Antibody replacements at the interface with PemK

The target is the mRNA interferase PemK from Gammaproteobacteria.

Target sequence: MVKFHPKKGTLLCCDFSVGFKAPEMVKIRPVVVVSPKLPGRPELCTVVPISSVEPTPLQQYHHKMNIDSLTPRLQQTDCWAKCDMIYTVALERLDRLREKEKSGKRVYLSKQITKEDLQAIEIAILNGLGLKKFLG

Starting antibody Fv, numbered sequentially along each chain: VH: EVQLVQSGAEVKKPGESLKISCKGSGYTFTNYGIGWVRQMPGKGLEWMGIIYLDSLDIRYSPSFQGQVTISADKSITTAYLQWSSLKASDTAMYYCARFRITIKKATLHWGQGTLVTVSS VL: DIVMTQTPLSSPVTLGQPASISCRSSQSLVDIANFEHLYWLQQRPGQPPRLLIYEADIRDSGVPDRFSGSGAGTDFTLKISRVEAEDVGVYYCMQTLKEPVTFGGGTKVEIK

A model of the two together, with the target as the first chain:
Amino acid sequence: MVKFHPKKGTLLCCDFSVGFKAPEMVKIRPVVVVSPKLPGRPELCTVVPISSVEPTPLQQYHHKMNIDSLTPRLQQTDCWAKCDMIYTVALERLDRLREKEKSGKRVYLSKQITKEDLQAIEIAILNGLGLKKFLG
Amino acid sequence: EVQLVQSGAEVKKPGESLKISCKGSGYTFTNYGIGWVRQMPGKGLEWMGIIYLDSLDIRYSPSFQGQVTISADKSITTAYLQWSSLKASDTAMYYCARFRITIKKATLHWGQGTLVTVSS
Amino acid sequence: DIVMTQTPLSSPVTLGQPASISCRSSQSLVDIANFEHLYWLQQRPGQPPRLLIYEADIRDSGVPDRFSGSGAGTDFTLKISRVEAEDVGVYYCMQTLKEPVTFGGGTKVEIK
Repeated sequence: MVKFHPKKGTLLCCDFSVGFKAPEMVKIRPVVVVSPKLPGRPELCTVVPISSVEPTPLQQYHHKMNIDSLTPRLQQTDCWAKCDMIYTVALERLDRLREKEKSGKRVYLSKQITKEDLQAIEIAILNGLGLKKFLG
Repeated sequence: EVQLVQSGAEVKKPGESLKISCKGSGYTFTNYGIGWVRQMPGKGLEWMGIIYLDSLDIRYSPSFQGQVTISADKSITTAYLQWSSLKASDTAMYYCARFRITIKKATLHWGQGTLVTVSS
Repeated sequence: DIVMTQTPLSSPVTLGQPASISCRSSQSLVDIANFEHLYWLQQRPGQPPRLLIYEADIRDSGVPDRFSGSGAGTDFTLKISRVEAEDVGVYYCMQTLKEPVTFGGGTKVEIK
């Protein structure tokens, strides 16, 4: 369980399975934290989801993740941030990503994405919000 | 305490209609899917479909599409499984199950079952 | 549809001895979030099914520690370390990665 506000740019797991309706995100997915900790908002966090499905067509609000930003299991496939799908969620929806050691033992990981990926995601968010004018 | 209480056993003839019920209590009914599972005598489990009670989205197994109707009434926290015309091959035990998978745990609770017997 | 193949069909065991049940899926049950959508159910005679194990290896609340799950991807195992009389019944694996939800054919555990 995530008990404290994660840093902006943290790769985590998010539970969208309760309270959301298709075509919203409705399953458990990897996410990137895109908000800092804000005063007066101790239990909320804003995230964008990660997909293994290549978007067709690729839009300005999509970003293909660098392998260096991903945890080992996610490195086995191409991953895209869907930066038009911006969610503010309670911290209790967040947990560390699941991984398995060679022994089969389950472990839990988080990771800071690269600065390059975070910047690209922020740009993709502005494109998804129709705020391209601020990209100056 | 989570409870799923199903309607009582049914003895029917081929061609008759039937609607069986699954009443939920002890949880927020609309936050969960209610699935239906068939178990033919001496056989394994078969998923028939599910209704998601917040959206009323209904999803059927291809094997049961067009064979049954799944529905719900949120005001009385009840899900339904319905046949318009029963066949002898519909003789089985029918379970409802509350289904929720979250990042923290999985929840799968079963009703007691409704035995449906269809014979001439 | 994801095919779930369960072996053995019947597992007669001596009281106090171990039992091992295998389940193989026709495709990986791991999603992008690295959740394993594999479940183990127990159905005692005359009773509805009961959840034993979720995410392939996590015991549900109230399940004795003699039950353990293992495996990943397409190969999964349920073990009962010391079979007791109350463990008699049919055990099923179940997947929820893709609809339709599918079950293994079942393994009957009985005391010989």

All structures and outcomes here are computed predictions, and none has been measured experimentally.

The first mutant changes E to D at light-chain position 55, in CDR-L2, and is predicted to be neutral. The shorter acid keeps the salt bridges to target R98 and R106 and the backbone hydrogen bond to R106, suggesting that charge matters more than reach. The parent sequence, meaning the best design so far, keeps E55.

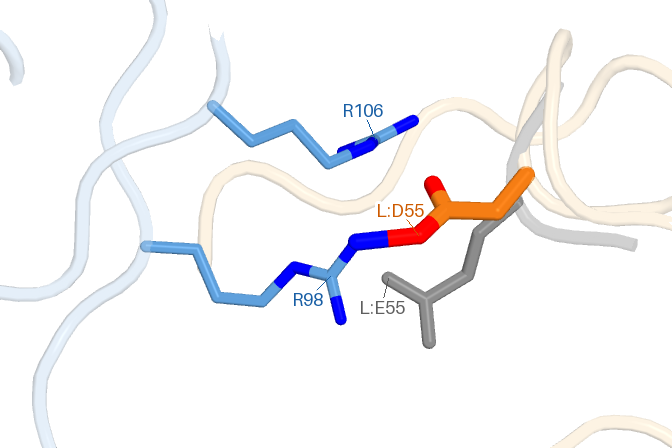
E to D at light-chain position 55 beside target R98 and R106, with the old side chain gray, the new one orange and target residues blue. Throughout, dashed lines are the polar contacts of just the one model drawn; the discussion ignores those that don't recur across predictions.

Two replacements in light-chain CDR-L1, V to L at position 30 and A to V at position 33, are together predicted to be beneficial. L30, like the valine before it, only grazes target R73. V33 keeps alanine's contacts with target I28 and R29 and adds C13 and P30. Fuller nonpolar packing is a plausible cause, although neither replacement is tested alone. Both enter the parent sequence.

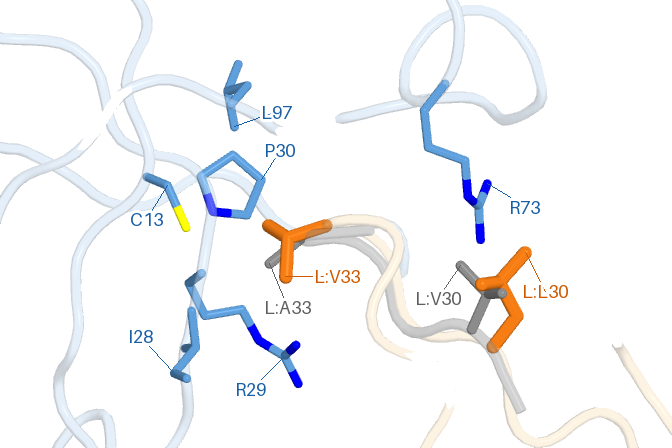
V to L at light-chain position 30 and A to V at position 33, with target C13, I28, R29, P30, R73 and L97.

With F to M at light-chain position 35, the modelled interface holds steady. Methionine lies against target I28 and R98 as phenylalanine does, so an aromatic ring appears unnecessary. F35 stays.

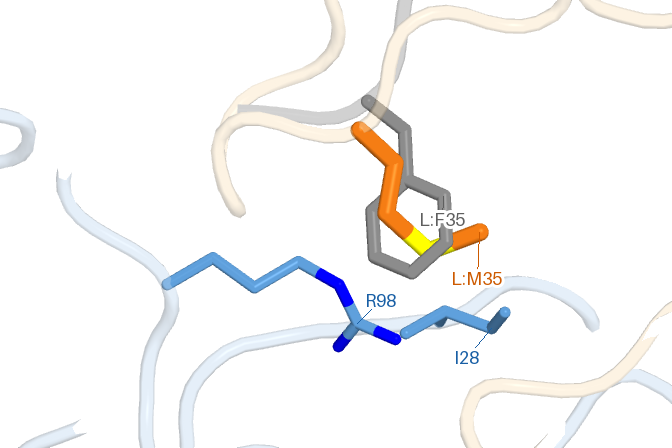
F to M at light-chain position 35, with target I28 and R98.

L to D at light-chain position 30 is expected to make little difference. The faint contact with target R73 disappears, and the acid forms no salt bridge in its place. The parent sequence retains L30.

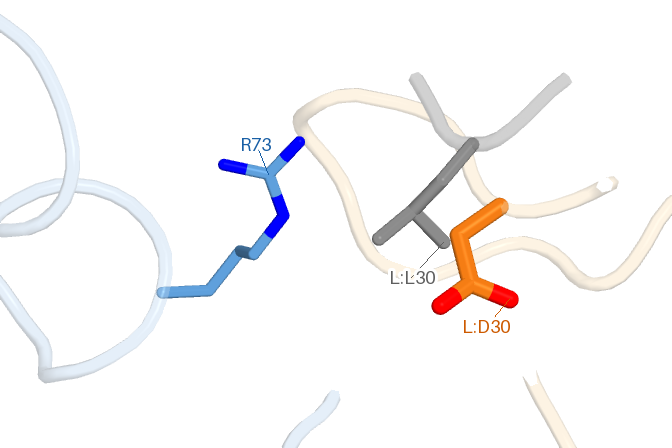
L to D at light-chain position 30, with target R73.

N to I at light-chain position 34, in CDR-L1, is expected to hurt. Asparagine rests against target R73 and R98, hydrogen bonding to R73 and to the backbone of R98. Isoleucine instead touches target I28 and bonds to R73 only through its own backbone. Losing the polar amide probably outweighs the gains elsewhere, which include a salt bridge from light-chain E36 to target K100. N34 is kept.

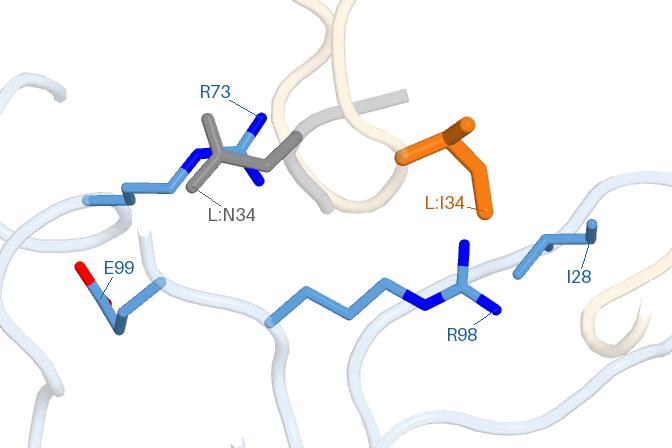
N to I at light-chain position 34, with target I28, R73, R98 and E99.

In CDR-L2, I to L at light-chain position 58 is predicted to be neutral. Both isomers lean on target R106, consistent with their similar size and nonpolar character. The parent sequence is unchanged.

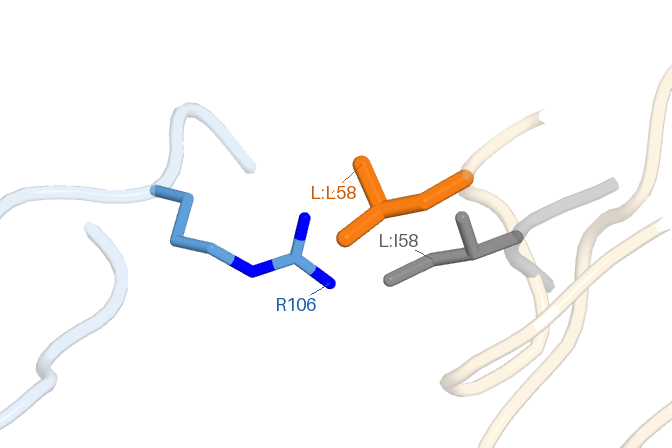
I to L at light-chain position 58, with target R106.

R to Q at heavy-chain position 100, in CDR-H3, is expected neither to help nor to hurt. Arginine touches target V18, whereas glutamine finds no lasting partner, so that contact seems to contribute little. R100 remains.

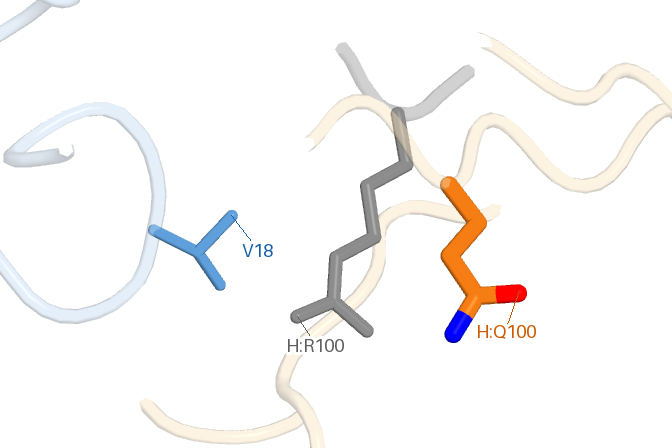
R to Q at heavy-chain position 100, with target V18.

The next mutant combines D to E at light-chain position 31 with E to D at light-chain position 55, and is predicted to be strongly deleterious. In the parent sequence, the backbone of D31 hydrogen bonds to target R73, while E55 engages target R98 and R106. The mutant cannot be placed reliably on the target, leaving no new contacts to interpret. Since D55 alone is neutral in the starting sequence, suspicion falls on E31, though the combination could be responsible. Neither is adopted.

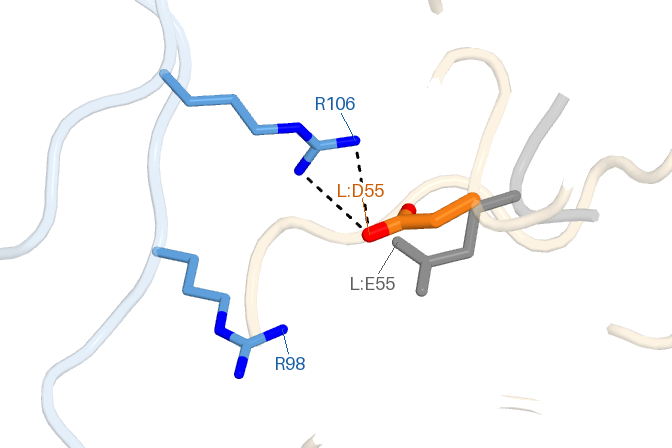
E to D at light-chain position 55, with target R98 and R106.

When N to V at heavy-chain position 31, in CDR-H1, accompanies D to W at light-chain position 31, the modelled interface deteriorates. Valine sits more firmly on target V18 than asparagine does. Tryptophan keeps the backbone bond to target R73, lies against K27 and R29, and hydrogen bonds to the backbone of I28. However, light-chain N34 loses its hydrogen bond to target R73 and its packing against R98. The bulky ring may disturb its own loop, but the two replacements cannot be judged separately. Both are discarded.

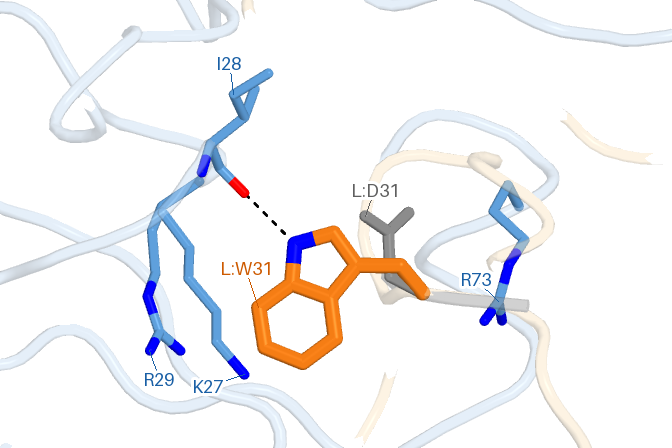
D to W at light-chain position 31, with target K27, I28, R29 and R73.

D to K at light-chain position 31 is expected to hurt severely. No dependable arrangement of the complex emerges, so contacts cannot explain the result. Repulsion from nearby target arginines is conceivable, but would not account for the glutamate or tryptophan mutants. An inference that fits all three is that CDR-L1 needs the short aspartate to hold its shape. D31 stays.

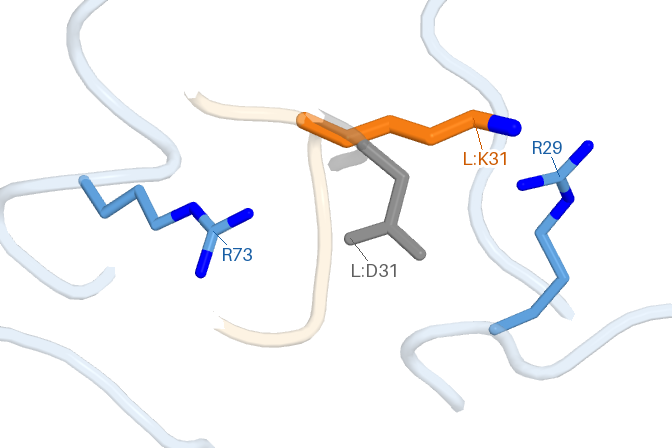
D to K at light-chain position 31, with target R29 and R73.

With I to H at heavy-chain position 101, in CDR-H3, the modelled interface improves. Its own contacts do not show why: isoleucine makes a backbone hydrogen bond to target S17, while histidine merely brushes S17 and I28. Nearby, however, heavy-chain I103 gains backbone hydrogen bonds to target D15 and R98, so histidine may help the loop settle. H101 joins the parent sequence.

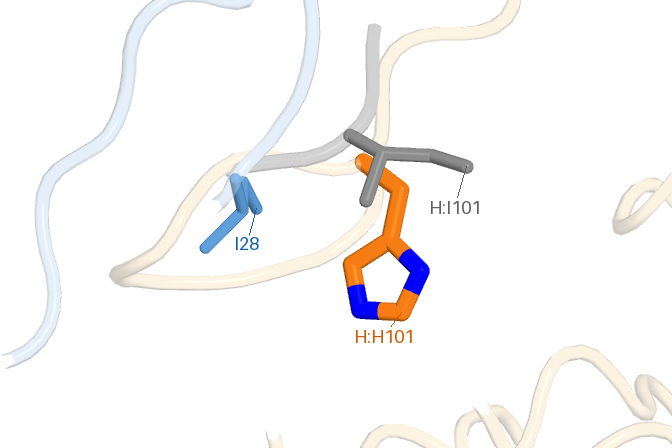
I to H at heavy-chain position 101, with target I28.

In the same loop, K to R at heavy-chain position 104 is expected to help. Lysine rests against target M1, whereas arginine forms a salt bridge with target D95. The charge is unchanged, so the gain probably reflects the reach and geometry of the guanidinium group, which pairs well with a carboxylate. R104 is carried forward.

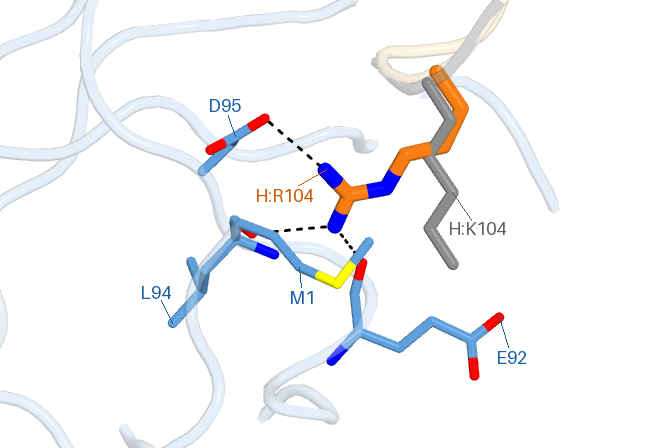
K to R at heavy-chain position 104, with target M1, E92, L94 and D95.

E to R at light-chain position 55 is predicted to be strongly deleterious. The salt bridges to target R98 and R106 vanish, as does the backbone bond to R106, and a positive charge now sits close to R98. Together with the tolerated aspartate, this suggests that the site calls for an acid. The parent sequence keeps E55.

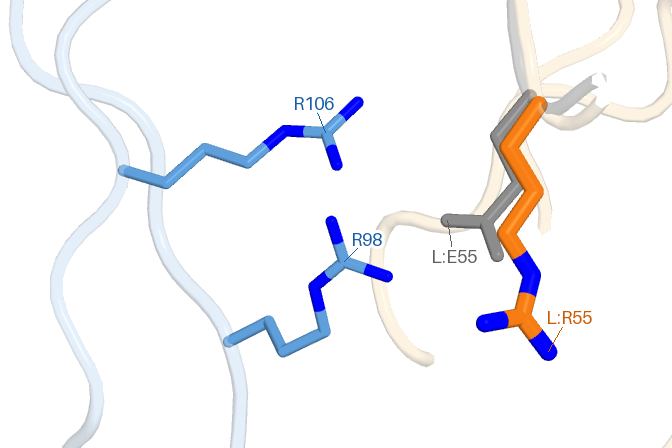
E to R at light-chain position 55, with target R98 and R106.

Pairing S to D at heavy-chain position 55, in CDR-H2, with N to E at light-chain position 34 makes the modelled interface deteriorate sharply. Aspartate keeps serine's contact with target K21 and adds a salt bridge to it. Glutamate forms one with target R73, but leaves R98 for E99 and the backbone of K100. New salt bridges thus guarantee nothing. Losing the hold on target R98, as the isoleucine mutant at this position also does, is a plausible cause, though neither replacement is isolated. Both are dropped.

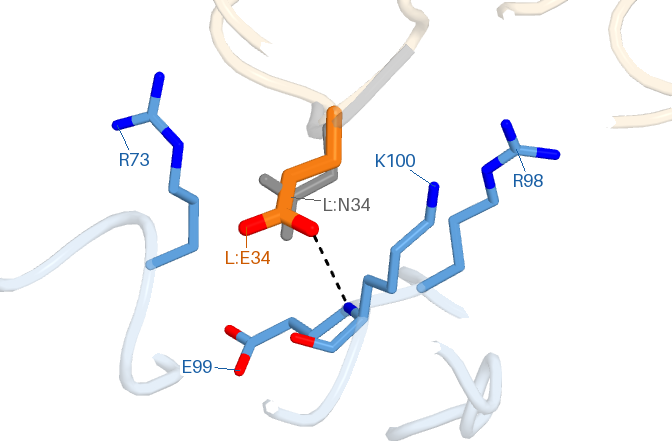
N to E at light-chain position 34, with target R73, R98, E99 and K100.

The best design overall carries light-chain L30 and V33 with heavy-chain H101 and R104. It is predicted to be far better than the start, with moderate confidence in its modelled interface.

Final sequence: VH: EVQLVQSGAEVKKPGESLKISCKGSGYTFTNYGIGWVRQMPGKGLEWMGIIYLDSLDIRYSPSFQGQVTISADKSITTAYLQWSSLKASDTAMYYCARFRHTIRKATLHWGQGTLVTVSS VL: DIVMTQTPLSSPVTLGQPASISCRSSQSLLDIVNFEHLYWLQQRPGQPPRLLIYEADIRDSGVPDRFSGSGAGTDFTLKISRVEAEDVGVYYCMQTLKEPVTFGGGTKVEIK

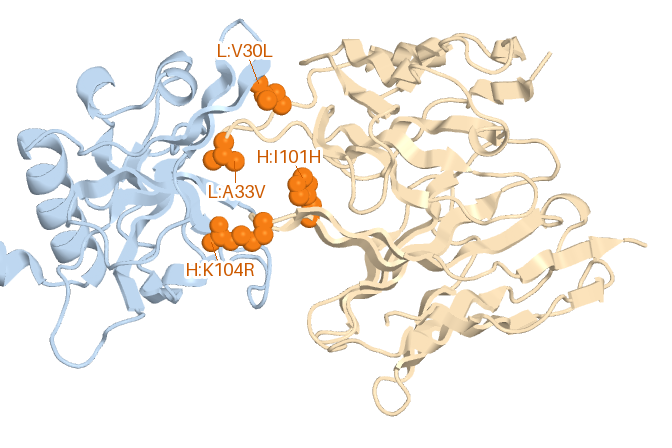
The whole final complex, with the target pale blue, the binder pale orange and side chains that differ from the start as orange spheres.

Against PemK, the predictions favor an interface carried by CDR-L1, CDR-L2 and CDR-H3. In CDR-L1, they favor nonpolar side chains at light-chain positions 32, 33 and 35, covering the target surface around C13, I28 and P30, with either phenylalanine or methionine at 35. Alongside these belong a short aspartate at light-chain position 31 and an asparagine at 34 that links target R73 and R98. In CDR-L2, acids at light-chain positions 55 and 57 meet the basic patch of target R98 and R106. In CDR-H3, the preference is for histidine at heavy-chain position 101 and arginine at 104 facing target D95, with the unvaried I103 packed between them against target C13, D15, I28 and D95.

Light-chain positions 30 and 58 and heavy-chain position 100 tolerate the alternatives tried. The predictions argue against larger side chains at light-chain position 31, giving up the amide at light-chain position 34, and a positive charge at light-chain position 55.